# Reshaping a nanobody against a DUF4325 domain-containing protein

The target is a DUF4325 domain-containing protein from Hydrogenothermaceae.

Target sequence: MVVIKVKEIFNQDMLGSRENGLILRQKVEEELSRSSIVVIDFEGIDLTTQGFVDEFIGVLIREKGLDFVREHIKIKNASDFVKLIIQLVISYSKKAA

Starting nanobody, numbered sequentially: QVQLQESGGGLVQSGGSLRLSCAASRNSVSLNFMGWYRQAPGNQRELVASILGPSRTAYVDSVKGRFTISRDIAENTVYLQMNSLNPEDTAVYYCKGAYIGIDSFQSYWGKGTQVTVSS

All structures and binding changes here were computed, and none was measured.

## Variant 1: F105G

The binder's Phe105, in CDR3, lay against Met14, Leu15 and Gly16 of the target. The modeled complex suggested that F105G left binding about the same, so the starting design remained the parent sequence. Glycine only grazed the target, but contacts shifted elsewhere, and a new salt bridge from binder Lys96 to target Asp46 may have helped offset the missing ring.

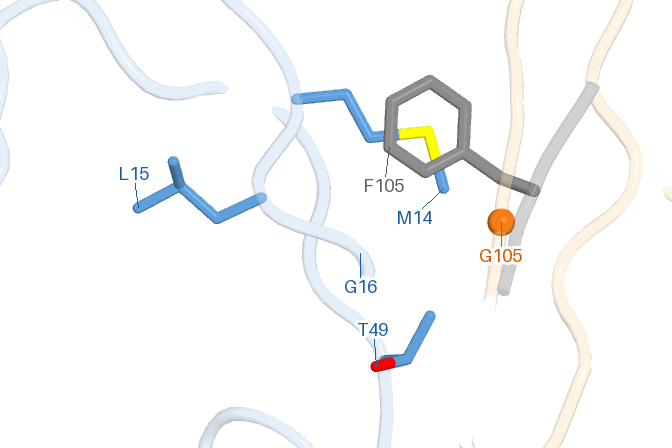
F105G near target Met14, Leu15, Gly16 and Thr49, with the old side chain gray, the new one orange and target residues blue. Only one of the repeated predictions is pictured each time, with dashes for its possible hydrogen bonds; the text follows the consensus of the predictions, so the two can differ.

## Variant 2: I100D

Ile100, also in CDR3, rested on the target's Leu47. Once I100D was introduced, the nanobody became a far weaker predicted binder, with no reliable placement on the target. A carboxylate is costly to strip of water, and a leucine surface probably offered nothing in return.

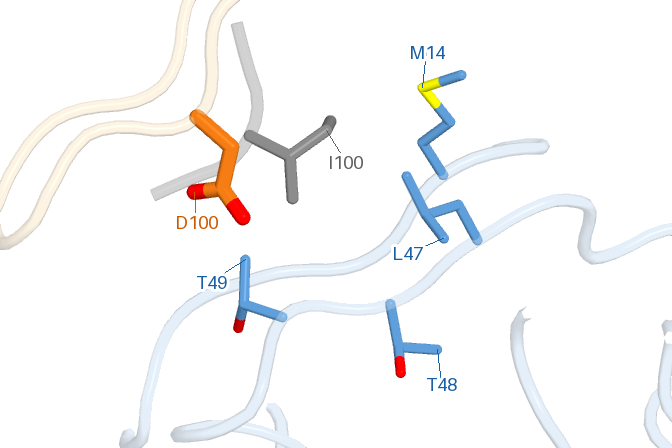
I100D, overlaid on the earlier design's pose, beside target Met14, Leu47, Thr48 and Thr49.

## Variant 3: R56I/S104D

Arg56 in CDR2 leaned on target Phe81 and Leu84, while Ser104 in CDR3 brushed target Thr49. Carrying R56I/S104D, the binder was expected to attach about as firmly as before, and the parent sequence stood. Ile56 kept Phe81 but lost Leu84, and Asp104 only skimmed Ser17 and Thr49. Arginine's charge seemed dispensable, although opposing effects could have canceled.

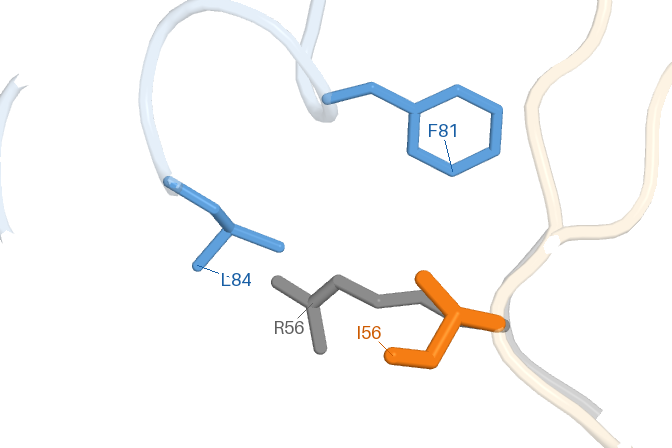
R56I beside target Phe81 and Leu84.

## Variant 4: L52F/I100K

Leu52 in CDR2 touched target Leu47 and Phe81, and Ile100 shared that leucine. The predicted outcome of L52F/I100K was a loss of binding. No dependable complex emerged. Another charge at position 100 was a plausible cause, though the bulkier Phe52 could also have crowded the patch.

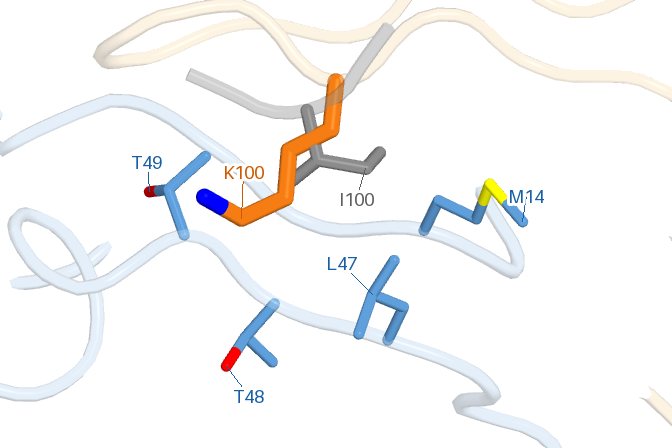
I100K beside target Met14, Leu47, Thr48 and Thr49.

## Variant 5: A58Q

The small Ala58 in CDR2 contacted only target Phe81. For predicted binding, A58Q was beneficial, and it entered the parent sequence. Glutamine kept that contact and hydrogen-bonded to target Ser79 and the backbone of Asp46, Asp80 and Phe81. Its amide, both donor and acceptor, apparently reached polar groups that alanine had left unused. The backbone of binder Asp103 also gained a hydrogen bond to target Thr49.

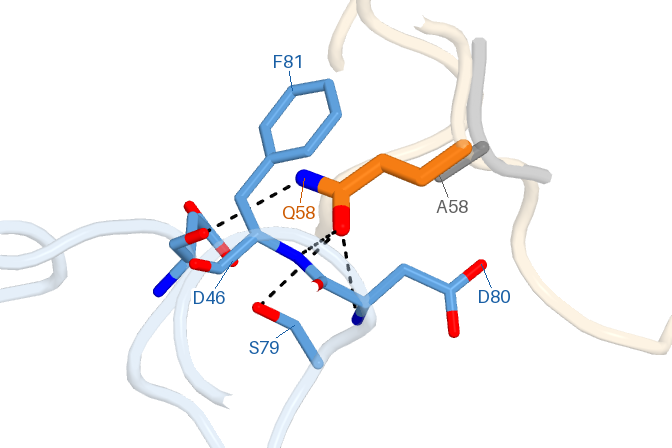
A58Q among target Asp46, Ser79, Asp80 and Phe81.

## Variant 6: R56P/F105L

Arg56 still met target Phe81 and Leu84, and Phe105 covered target Met14 through Gly16. The model suggested that R56P/F105L loosened binding relative to the parent sequence. Leu105 preserved the ring's partners, but Pro56 scarcely reached Phe81, and binder Asp103 lost its backbone hydrogen bonds with target Ser17 and Thr49. Lost CDR2 packing or a shifted CDR3 could have been responsible.

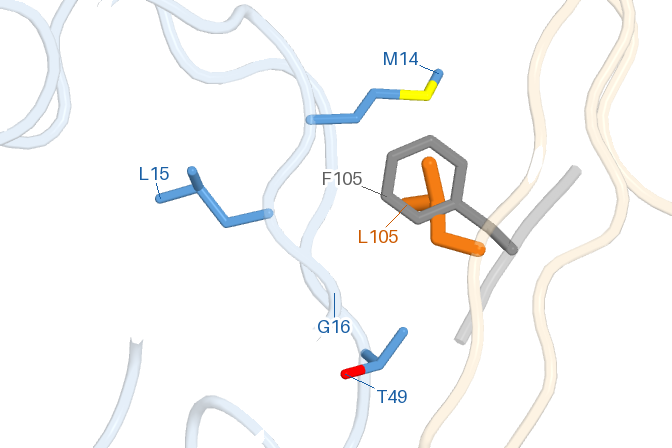
F105L against target Met14, Leu15, Gly16 and Thr49.

## Variant 7: F33E/I51V

Phe33 in CDR1 sat against target Met14 and Phe81, which Ile51 in CDR2 only just reached. With F33E/I51V in place, the nanobody became a much weaker predicted binder and could not be positioned with confidence. I suspect the charge placed among hydrophobic side chains more than the modest trim at 51, but neither swap was tried alone.

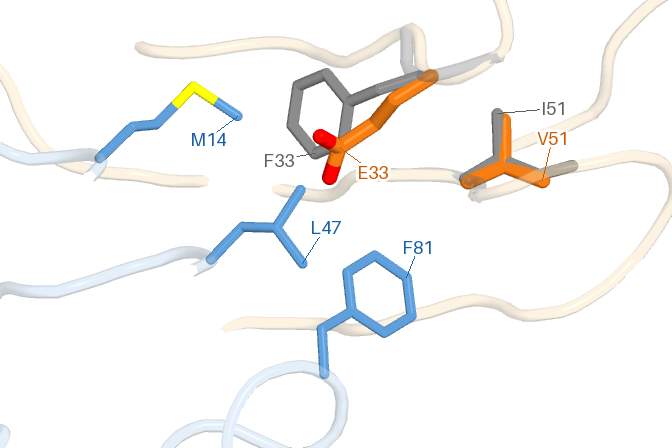
F33E/I51V, overlaid on the earlier design's pose, near target Met14, Leu47 and Phe81.

## Variant 8: Q58L

Gln58 held its hydrogen bonds to target Ser79 and the nearby backbone, and touched Phe81. Carrying Q58L, the binder was expected to attach far less firmly. The model found no convincing arrangement. Since alanine had been tolerated, lost bonds were probably only part of it: leucine may have covered polar groups without satisfying them.

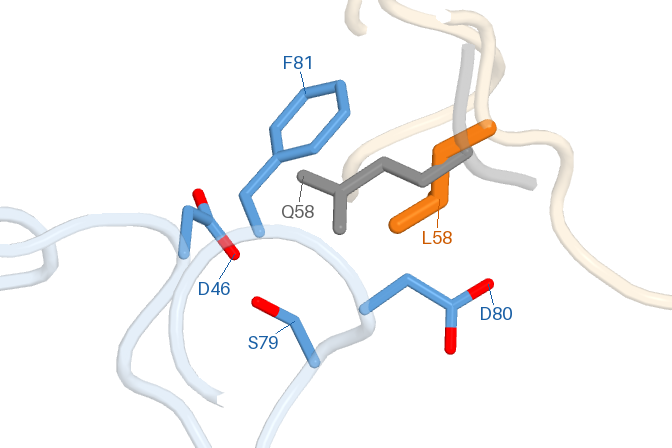
Q58L near target Asp46, Ser79, Asp80 and Phe81.

## Variant 9: S50R

Ser50 in CDR2 made glancing contact with target Phe81. The computed outcome of S50R was a large loss of binding. The complex no longer had a trustworthy geometry, perhaps because a long, charged side chain had no room where serine had fitted.

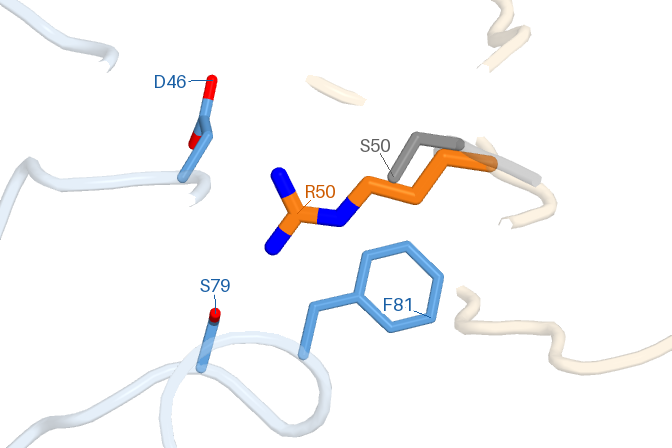
S50R near target Asp46, Ser79 and Phe81.

## Variant 10: S104D/F105Y

Ser104 lightly touched target Thr49, next to Phe105 on the target's Met14–Gly16 loop. For modeled binding, S104D/F105Y was favorable, and both swaps joined Gln58 in the parent sequence. Asp104 settled against target Ser17. Tyr105 kept the ring's contacts, added Thr49, and hydrogen-bonded to the Met14 backbone and to Gln12, though the Gln12 bond did not persist in later models. The hydroxyl offered an attractive explanation, but the credit belonged to the pair.

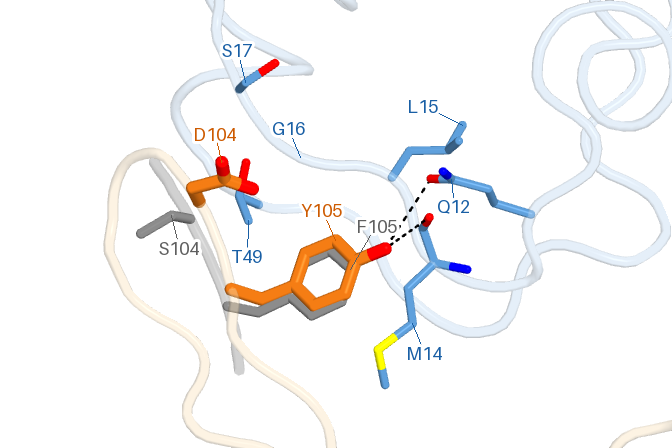
S104D/F105Y along target Gln12, Met14, Leu15, Gly16, Ser17 and Thr49.

## Variant 11: F33Y

Phe33 lay against target Met14, Leu47 and Phe81. The modeled complex indicated that F33Y tightened binding, and the swap was carried forward. Tyrosine touched the same residues with no new hydrogen bond to the target, so the contacts did not explain the gain.

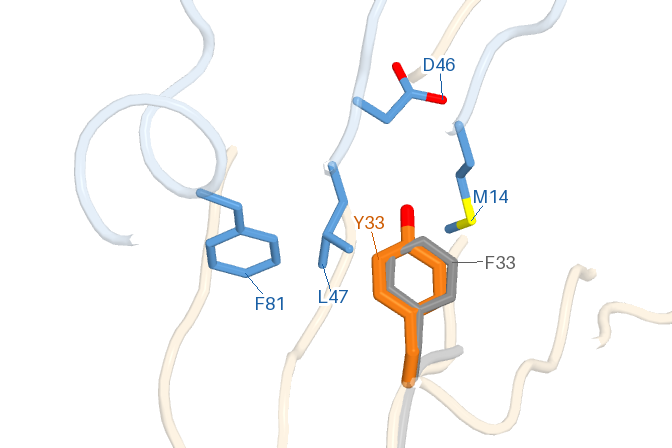
F33Y beside target Met14, Asp46, Leu47 and Phe81.

## Variant 12: Q58D/Y105F

Gln58 engaged target Asp46 and Ser79 through Phe81, while Tyr105 bonded to the target's Met14 backbone. Once Q58D/Y105F was introduced, the nanobody became a weaker predicted binder. Asp58 lost glutamine's hydrogen bonds and brought a negative charge close to target Asp80. Phe105 gave up the Met14 bond and the Thr49 contact. Either swap could have accounted for the decline.

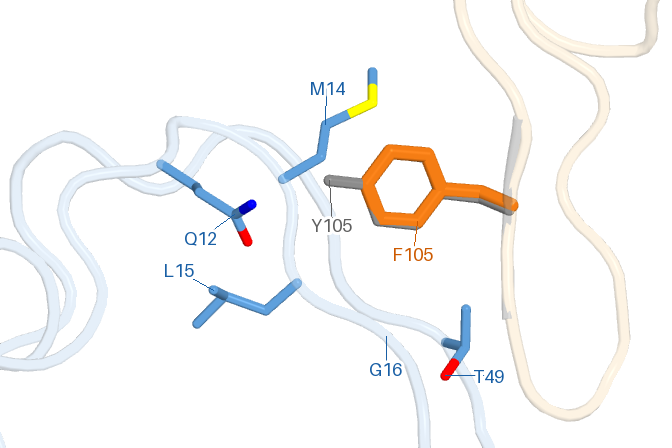
Y105F near target Gln12, Met14, Leu15, Gly16 and Thr49.

## Variant 13: S30T

Ser30 in CDR1 had no consistent partner on the target. Carrying S30T, the binder was expected to hold on with much the same firmness, and the parent sequence was kept. Threonine found no partner either, so its extra methyl presumably lay outside the interface.

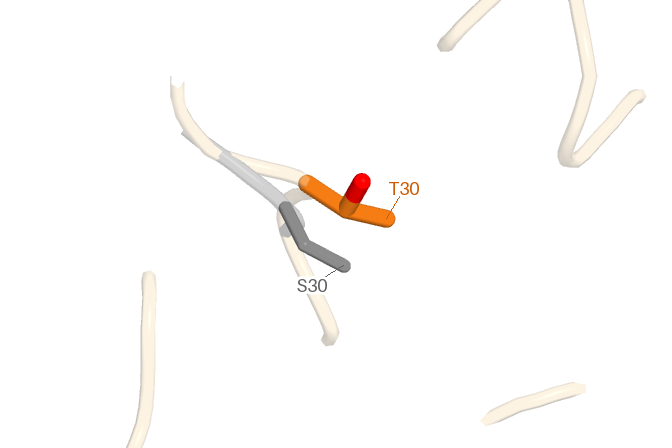
S30T, with no target residue close enough to draw.

## Variant 14: S50Y

Ser50 again just grazed target Phe81. The predicted result of S50Y was a steep loss of binding. Tyrosine made no lasting target contact, and its neighbors suffered: Leu52 lost target Leu47, Arg56 lost Phe81, and Gln58 lost its bond to the Asp46 backbone. Together with S50R, this suggested that bulk here disrupted the fit of CDR2.

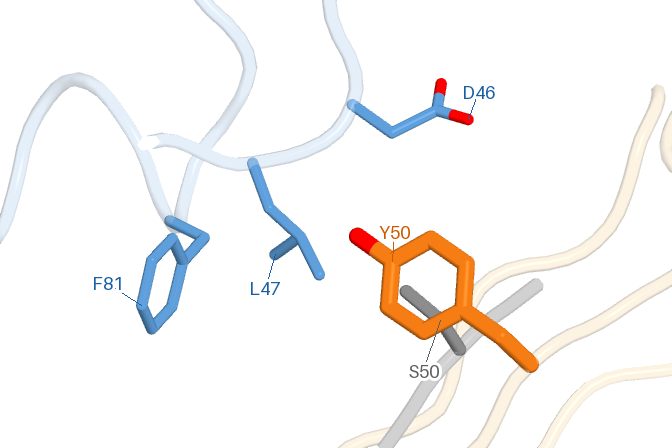
S50Y near target Asp46, Leu47 and Phe81.

## Variant 15: S55T

Ser55 in CDR2 made no stable contact with the target. For predicted binding, S55T was essentially inconsequential, and it was not retained. Threonine also stayed clear of the target, which probably explained why this conservative swap went unnoticed.

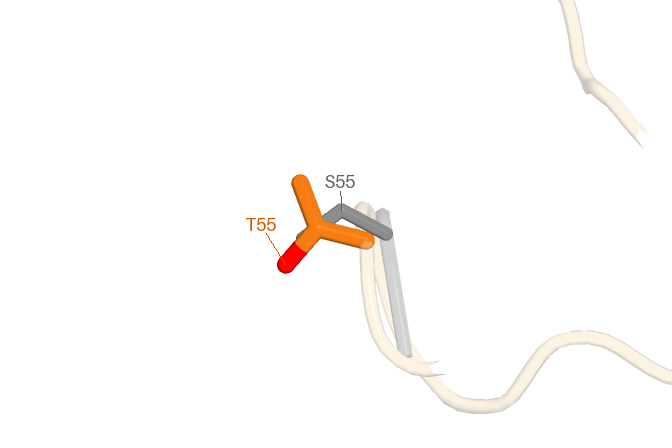
S55T, with no target residue near enough to show.

## Variant 16: D104V/Y105N

Asp104 rested on target Ser17, and Tyr105 spanned Met14 through Gly16 and Thr49. The model suggested that D104V/Y105N greatly loosened binding. It gave no credible bound structure. Losing the ring might have mattered, but glycine had been tolerated at 105 in the starting design, so valine at 104 or an altered loop shape was also suspect.

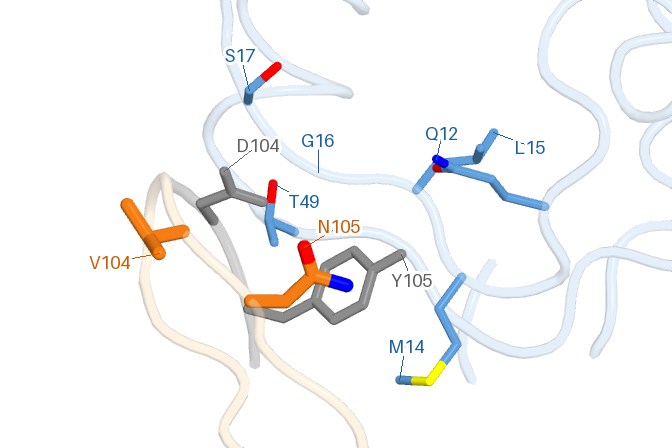
D104V/Y105N near target Gln12, Met14, Leu15, Gly16, Ser17 and Thr49.

## The resulting design

The best design was variant 11, which carried F33Y/A58Q/S104D/F105Y. It had a confidently modeled interface and was predicted to bind far better than the starting nanobody.

Final sequence: QVQLQESGGGLVQSGGSLRLSCAASRNSVSLNYMGWYRQAPGNQRELVASILGPSRTQYVDSVKGRFTISRDIAENTVYLQMNSLNPEDTAVYYCKGAYIGIDDYQSYWGKGTQVTVSS

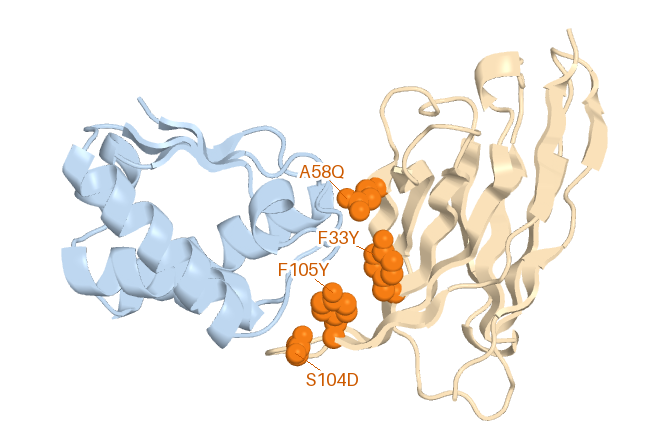
The whole final complex, with the target pale blue, the binder pale orange and the side chains that differ from the start as orange spheres.

## What this target wants from a binder

The predictions favored hydrophobic cover for the target's Met14, Leu47 and Phe81, supplied by binder Tyr33, Leu52 and Ile100. Beside that patch, they favored a neutral amide at 58 to bond with target Ser79 and the surrounding backbone, and a small residue at 50. In CDR3, they preferred Asp104 and Tyr105 together along the target's Met14–Ser17 loop.

Other contacts persisted without being tested by swaps: binder Tyr37 and Leu47 with target Asp46, Lys96 with Asp13, and the backbone of Ile102 and Asp103 with Gln50, Gly51 and Ser17. Threonine at 30 or 55 made little predicted difference.

The models argued most clearly against aspartate at 100, leucine at 58 and bulk at 50. On evidence from paired swaps only, they also discouraged a charge at 33, lysine at 100, proline at 56 and an acid at 58 facing the target's Asp80.